Substitutions in a nanobody directed at a ferritin/DPS domain

The target was a ferritin/DPS domain-containing protein from Mycoplasmatota: MNKLNYLYTLQASLSVLSLKIKNAHWHLQGETFFEVHEELDKLHEEVSSFTDEVAEKLVMFDMLALGSYQEVLKQSLVSEVEAKHWSVKEVSTTFAHDLKVVLDFIGTLENIDFRVQPVLDEIVLMLHKKVWMFSKLSK

The starting binder was a 117-residue nanobody (VHH): EVQLVESGGGLVQPGGSLTLSCAASGFTFSPHLMAWYRQAPGKKRELVAFILINGIGDYMDSVKGRFTISRDNAKNSVYLQMNSLRAEDTAVYYCAAFSADYDDPSWGQGTLVTVSS

A model of the two together, with the target as the first chain:
Amino acid sequence: MNKLNYLYTLQASLSVLSLKIKNAHWHLQGETFFEVHEELDKLHEEVSSFTDEVAEKLVMFDMLALGSYQEVLKQSLVSEVEAKHWSVKEVSTTFAHDLKVVLDFIGTLENIDFRVQPVLDEIVLMLHKKVWMFSKLSK
Amino acid sequence: EVQLVESGGGLVQPGGSLTLSCAASGFTFSPHLMAWYRQAPGKKRELVAFILINGIGDYMDSVKGRFTISRDNAKNSVYLQMNSLRAEDTAVYYCAAFSADYDDPSWGQGTLVTVSS
């Protein structure tokens, strides 16, 4: 029926991830604070930009993008986390994992509309690079 | 060592049912995504269904309403309930597991499903 439902999953997952990145960004502690703090800011910028692009694709297909926190939480592949202090190790393991969940989900998709494929390709490039980068922070 | 072991394949008549099972072991981090793929003779392997650790999943269009995927996280097992089977469902069915342990998915050896009169 709706061959574009995966866009809702992506919008939701990126939306939850966006706040989670800020939670870590605001509450980061540890030795490499400035470098990791900056990398979280860059990740947030890219995630937020792609969230908008995914939502706009839905609108371009005459659909309503998700517009409430309840809708987002119900459809997200990424789990929220309450405010807490974050170590660099926690940042590394949490975001490498969450980014890989979204990346692997995209990898399961078939019969992608050609008007959507270019956006997904760009998201994949970002996710793959960030999974690698964040996996290295604890090493 | 990581292992995925499929079971439940066999010969069934059109309209019949089968349940496939896949048990995963050897993972440090439980697979965040498990899936069933199938490959018919002379065809590319195709995704049939997937399910995430939180229970969210989806199906290829041709099996929606006939197949149900489920998982037991405590056992790291995934199941595929196949109902109203058709001749075109004949294939080797493969279990795949996506985990933070590895970049690439891990695969089982497959289980044959034959739908024939």

Numbering is sequential along each chain and follows no antibody scheme. All structures and effects on binding were predicted by computation, and none was measured.

The site lay mainly on a target helix carrying Lys100, Val101, Asp104, Phe105 and Thr108, with Leu77 and Glu110 in loops. Each mutant was made from the best design so far, termed the baseline, and compared with it. Substituted residues always belonged to the binder.

The substitution p.Phe98Ile replaced a CDR3 ring that rested against target Asp104. With it, the binder appeared in the model to bind far less tightly. No reliable pose emerged, suggesting that a branched aliphatic group could not stand in for the flat ring.

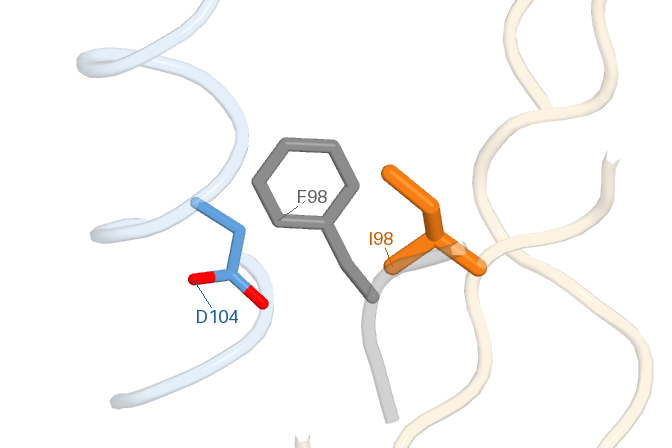
The p.Phe98Ile site beside target Asp104, with the old side chain gray, the new one orange and target residues blue. Dashes in these pictures mark polar contacts in a single prediction; a bond that most other predictions lack is treated as absent in the text.

In CDR1, p.His32Arg altered a residue that contacted target Lys100, Val101 and Asp104 and hydrogen-bonded to the aspartate. One would expect this mutant to bind much more weakly than the baseline. Its placement was uncertain; although arginine complements aspartate in charge, it probably could not reproduce the compact imidazole's geometry.

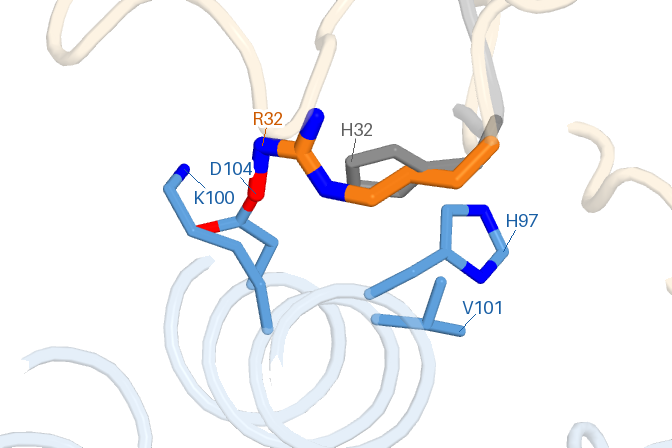
The p.His32Arg site with target His97, Lys100, Val101 and Asp104.

Next, p.Leu33Val shortened a CDR1 side chain lying against target Asp104 and Thr108. It amounted to a large downgrade in predicted binding. The complex was poorly defined, perhaps because valine lacked the reach to meet the helix.

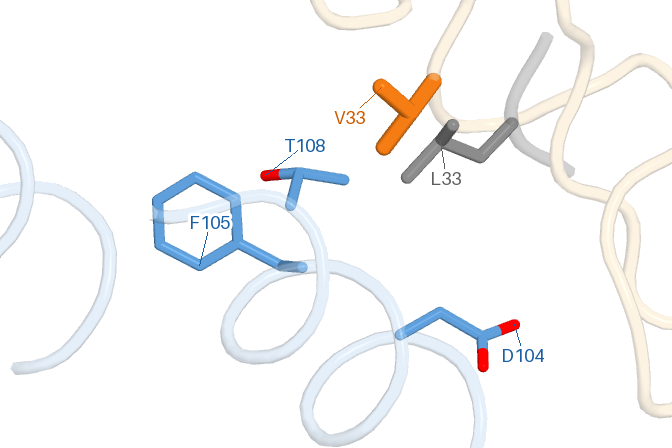
The p.Leu33Val site with target Asp104, Phe105 and Thr108.

The CDR3 substitution p.Ser99Gly replaced a serine that only grazed target Lys100. In silico, affinity declined steeply. No dependable pose remained, which so marginal a contact did not explain; glycine may have loosened the loop.

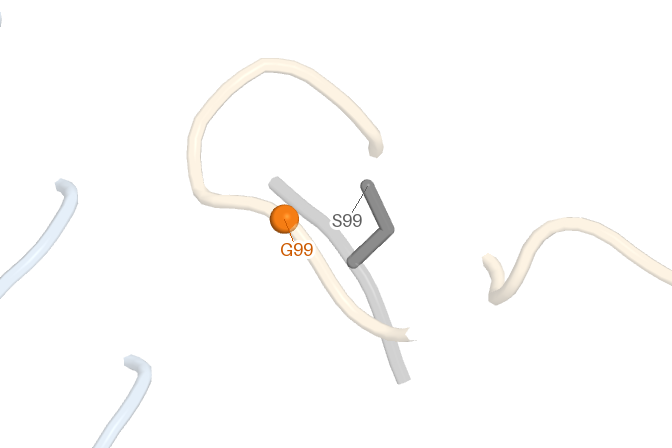
The p.Ser99Gly site, with no target residue near enough to draw.

With p.Phe98Lys, a positive charge replaced the ring beside target Asp104. The modelled binder appeared to hold the target far less tightly. It found no convincing orientation, so a possible ion pair seemed a poor exchange for aromatic packing.

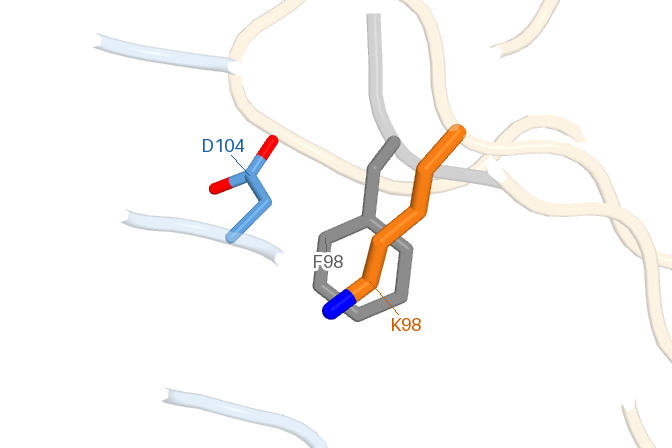
The p.Phe98Lys site beside target Asp104.

In CDR3, p.Tyr102Glu changed a residue that shared a backbone hydrogen bond with target Lys100. This mutant was expected to bind more tightly, and it became the baseline. Glu102 itself only brushed Lys100, and the gains lay in the framework. Binder Tyr37 hydrogen-bonded to the backbone of target Thr108 and contacted target Glu110, while binder Arg45 formed a salt bridge with that glutamate. Binder Leu47 lost its backbone hydrogen bond to Glu110. An acid may suit the neighbourhood of a lysine, but the benefit seemed largely indirect.

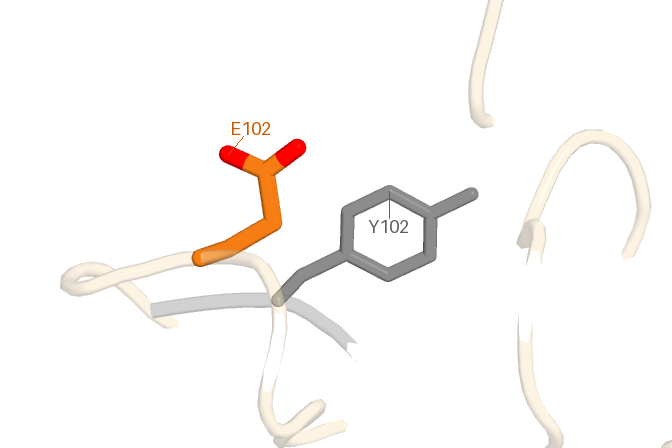
The p.Tyr102Glu site, with no target residue near enough to draw.

On this background, p.Phe98Leu removed a ring that now touched both Asp104 and Thr108 of the target. The prediction was a severe downgrade to binding. No trustworthy pose resulted, implying that hydrophobicity alone was insufficient here.

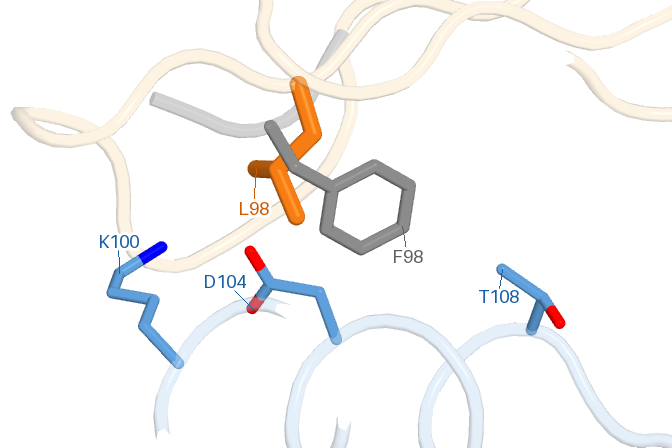
The p.Phe98Leu site with target Lys100, Asp104 and Thr108.

The CDR2 substitution p.Asp58His affected a residue without a persistent target contact. Computed affinity fell far below the baseline. His58 reached target Leu77, but the binder lost the Tyr37 hydrogen bond, the Arg45 salt bridge and the contact of its Leu52 with target Val101. The new packing apparently came at the cost of more valuable interactions.

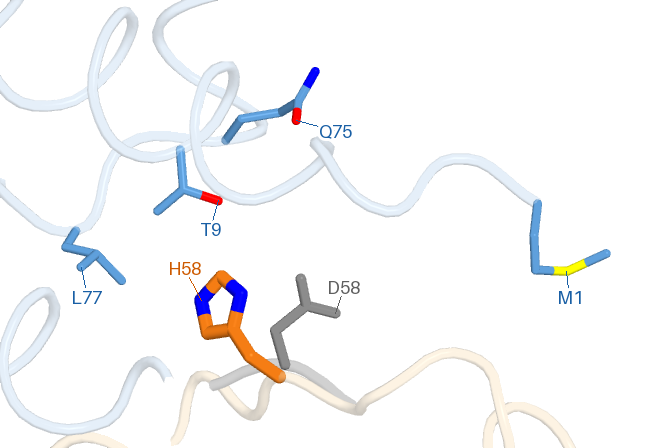
The p.Asp58His site with target Met1, Thr9, Gln75 and Leu77.

The mutant p.His32Tyr enlarged the ring that lay against target Lys100 and Val101 and hydrogen-bonded to Asp104. With tyrosine, the binder was predicted to bind far less tightly. It could not be placed with confidence, possibly because the longer ring displaced its polar group from the aspartate.

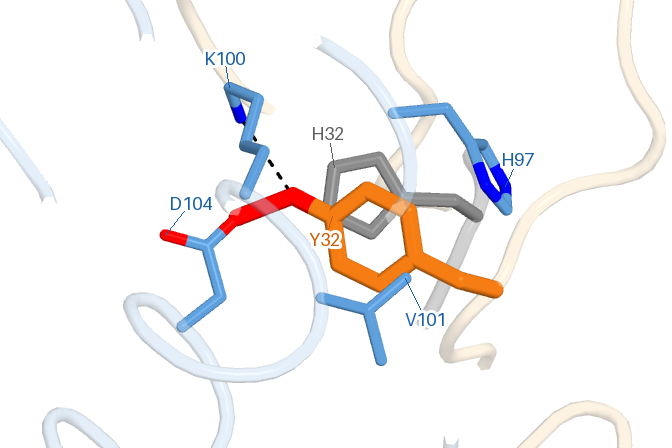
The p.His32Tyr site with target His97, Lys100, Val101 and Asp104.

In p.Leu33Gln, an amide replaced the hydrocarbon touching target Asp104 and Thr108. One would expect much weaker binding than for the baseline. The pose was unresolved, consistent with a need for nonpolar packing at this position.

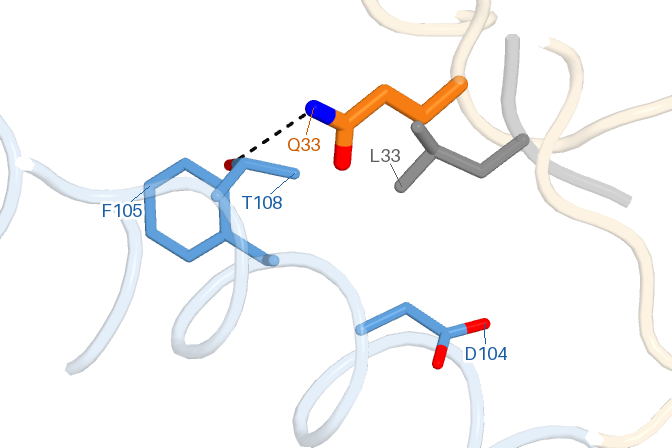
The p.Leu33Gln site with target Asp104, Phe105 and Thr108.

The substitution p.Asp58Phe put a hydrophobic ring where aspartate had made no lasting contact. In the model, this was a downgrade to binding. Phe58 met target Tyr6 and Phe105, and the pose shifted. Binder Phe50 gained contact with target Thr108 and binder Leu52 with target Phe105, while binder Asn54 hydrogen-bonded to the backbone of target Ser76. However, binder His32 left target Lys100, and binder Leu33 left target Asp104 and Thr108. The CDR1 losses probably outweighed the CDR2 gains.

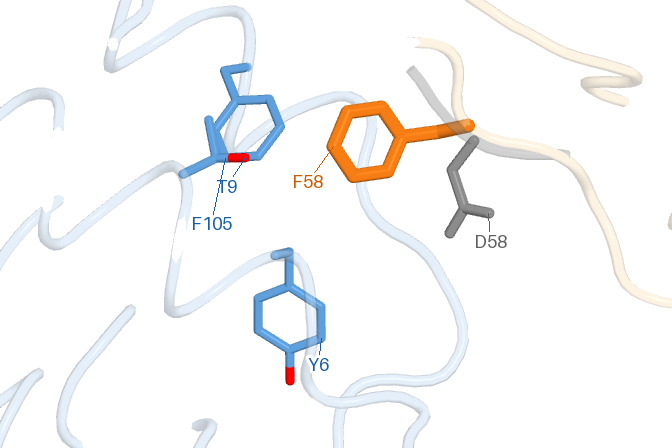
The p.Asp58Phe site with target Tyr6, Thr9 and Phe105, the old binder overlaid on the new pose.

In p.Ser99Tyr, a large aromatic residue replaced the serine, which by now shared a backbone hydrogen bond with target Lys100. In silico, affinity improved greatly, and this mutant, retaining Glu102, became the baseline. Tyr99 kept the same bond, so the contacts did not explain the gain. Its bulk may have restrained CDR3, which would also fit the glycine result.

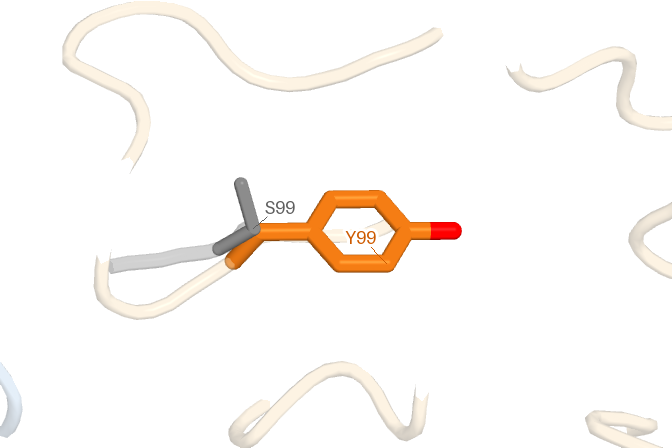
The p.Ser99Tyr site, with no target residue near enough to draw.

The CDR2 substitution p.Leu52Tyr changed a residue nestled against target Leu77 and Val101. With it, the modelled binder appeared to bind far less tightly. No clear pose was obtained; tyrosine was perhaps too large or too polar for this hydrophobic patch.

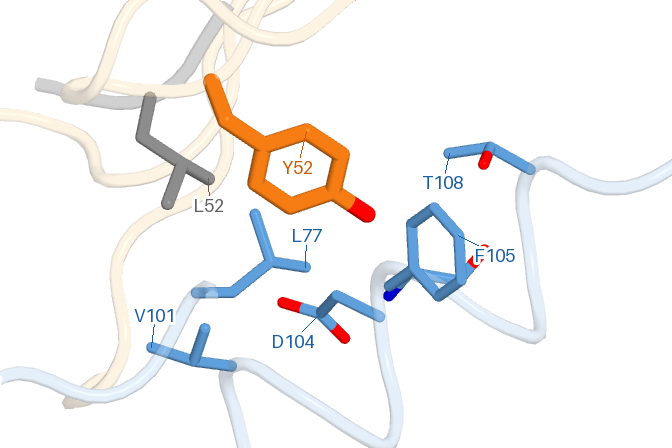
The p.Leu52Tyr site with target Leu77, Val101, Asp104, Phe105 and Thr108.

The mutant p.Leu33Lys introduced a charge where leucine met target Asp104 and Thr108. It was expected to bind much more weakly than the baseline. Its orientation was uncertain, and together with the valine and glutamine results this suggested that both the shape and the nonpolar character of leucine mattered.

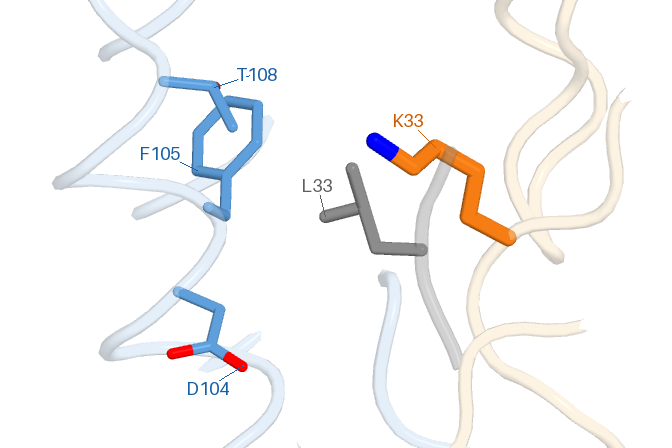
The p.Leu33Lys site with target Asp104, Phe105 and Thr108.

In CDR2, p.Phe50His exchanged the ring contacting target Leu77 and Phe105 for a smaller, polar one. This represented a large downgrade in predicted binding. The binder adopted a different pose, in which His50 touched target Val101 and hydrogen-bonded to Asp104. The original hydrophobic contact had probably helped to orient the binder.

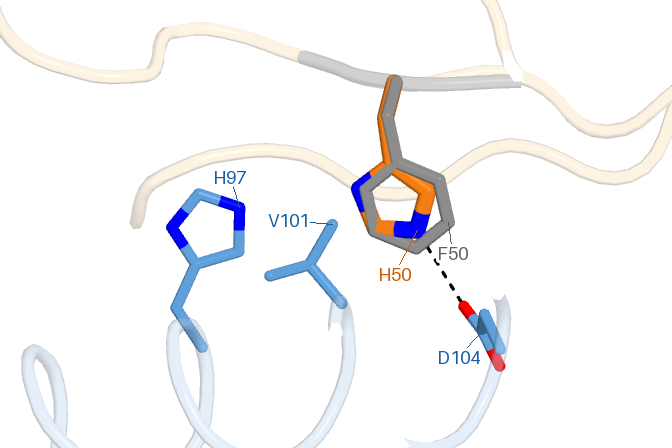
The p.Phe50His site with target His97, Val101 and Asp104, the old binder overlaid on the new pose.

The substitution p.Phe98Ile was then made alongside Tyr99 and Glu102, where the ring lay against target Asp104 and Thr108. Computed affinity dropped sharply. Again no reliable pose formed, so the altered CDR3 apparently still depended on phenylalanine.

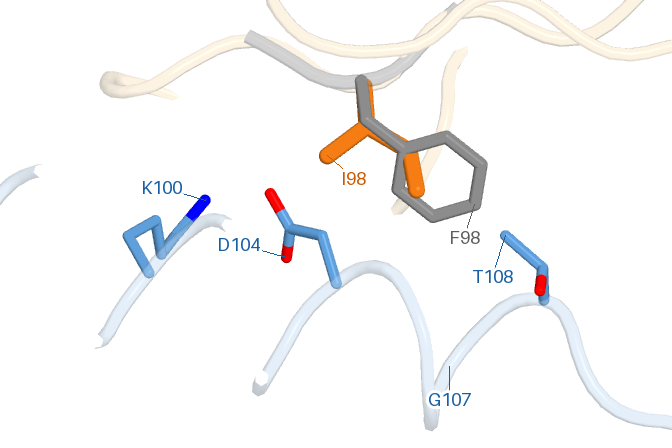
The p.Phe98Ile mutant overlaid on the baseline pose, with target Lys100, Asp104, Gly107 and Thr108.

On the same background, p.His32Tyr replaced the histidine that contacted target Lys100, Val101 and Asp104 and hydrogen-bonded to the last. With it, the binder was predicted to bind far less tightly. Its placement was doubtful, supporting the inference that this position needed histidine's size and bonding geometry.

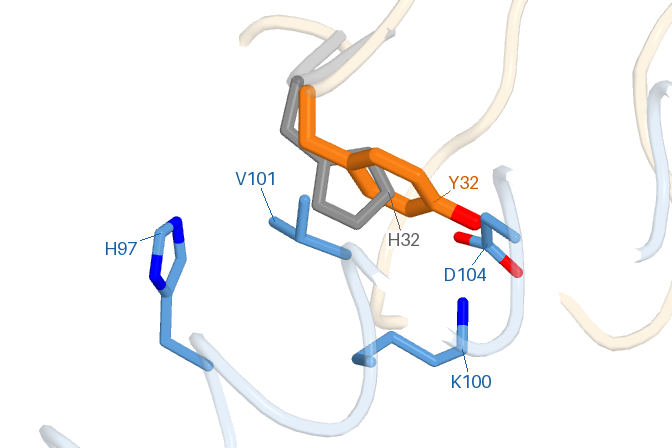
The p.His32Tyr mutant overlaid on the baseline pose, with target His97, Lys100, Val101 and Asp104.

The best design carried p.Ser99Tyr and p.Tyr102Glu. It had a confidently modelled interface and was predicted to bind far better than the starting binder.

Its sequence was: EVQLVESGGGLVQPGGSLTLSCAASGFTFSPHLMAWYRQAPGKKRELVAFILINGIGDYMDSVKGRFTISRDNAKNSVYLQMNSLRAEDTAVYYCAAFYADEDDPSWGQGTLVTVSS

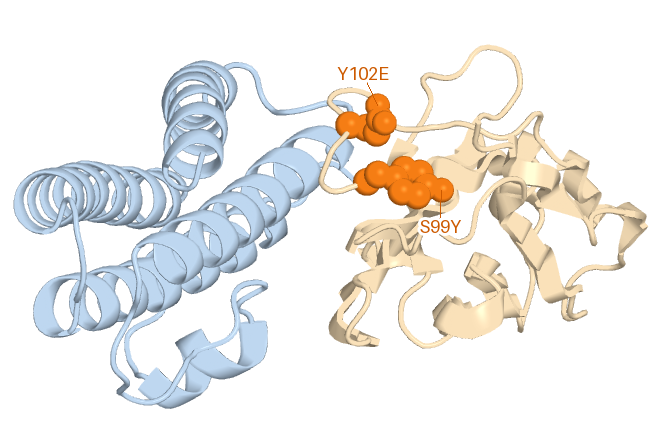
The whole final complex, with the target pale blue, the binder pale orange, and binder Tyr99 and Glu102 as orange spheres.

Overall, the predictions favored a close fit around target Asp104 and Thr108: a compact, hydrogen-bonding histidine at binder position 32, leucine at 33 and a flat phenylalanine ring at 98. They also favored nonpolar Phe50 and Leu52 over the target patch of Leu77, Val101 and Phe105. Tyrosine at 99 and glutamate at 102 were preferred, although both engaged target Lys100 through backbone hydrogen bonds in the final complex. Framework Tyr37, Lys44, Arg45 and Leu47 extended the interface across target Thr108, Glu110 and Asn111, but were never varied. The predictions disfavored lysine or arginine in place of the residues fitted around Asp104, changes of size or polarity at the main packing positions, glycine at 99, and histidine or phenylalanine at 58, where new contacts came with the loss of established ones.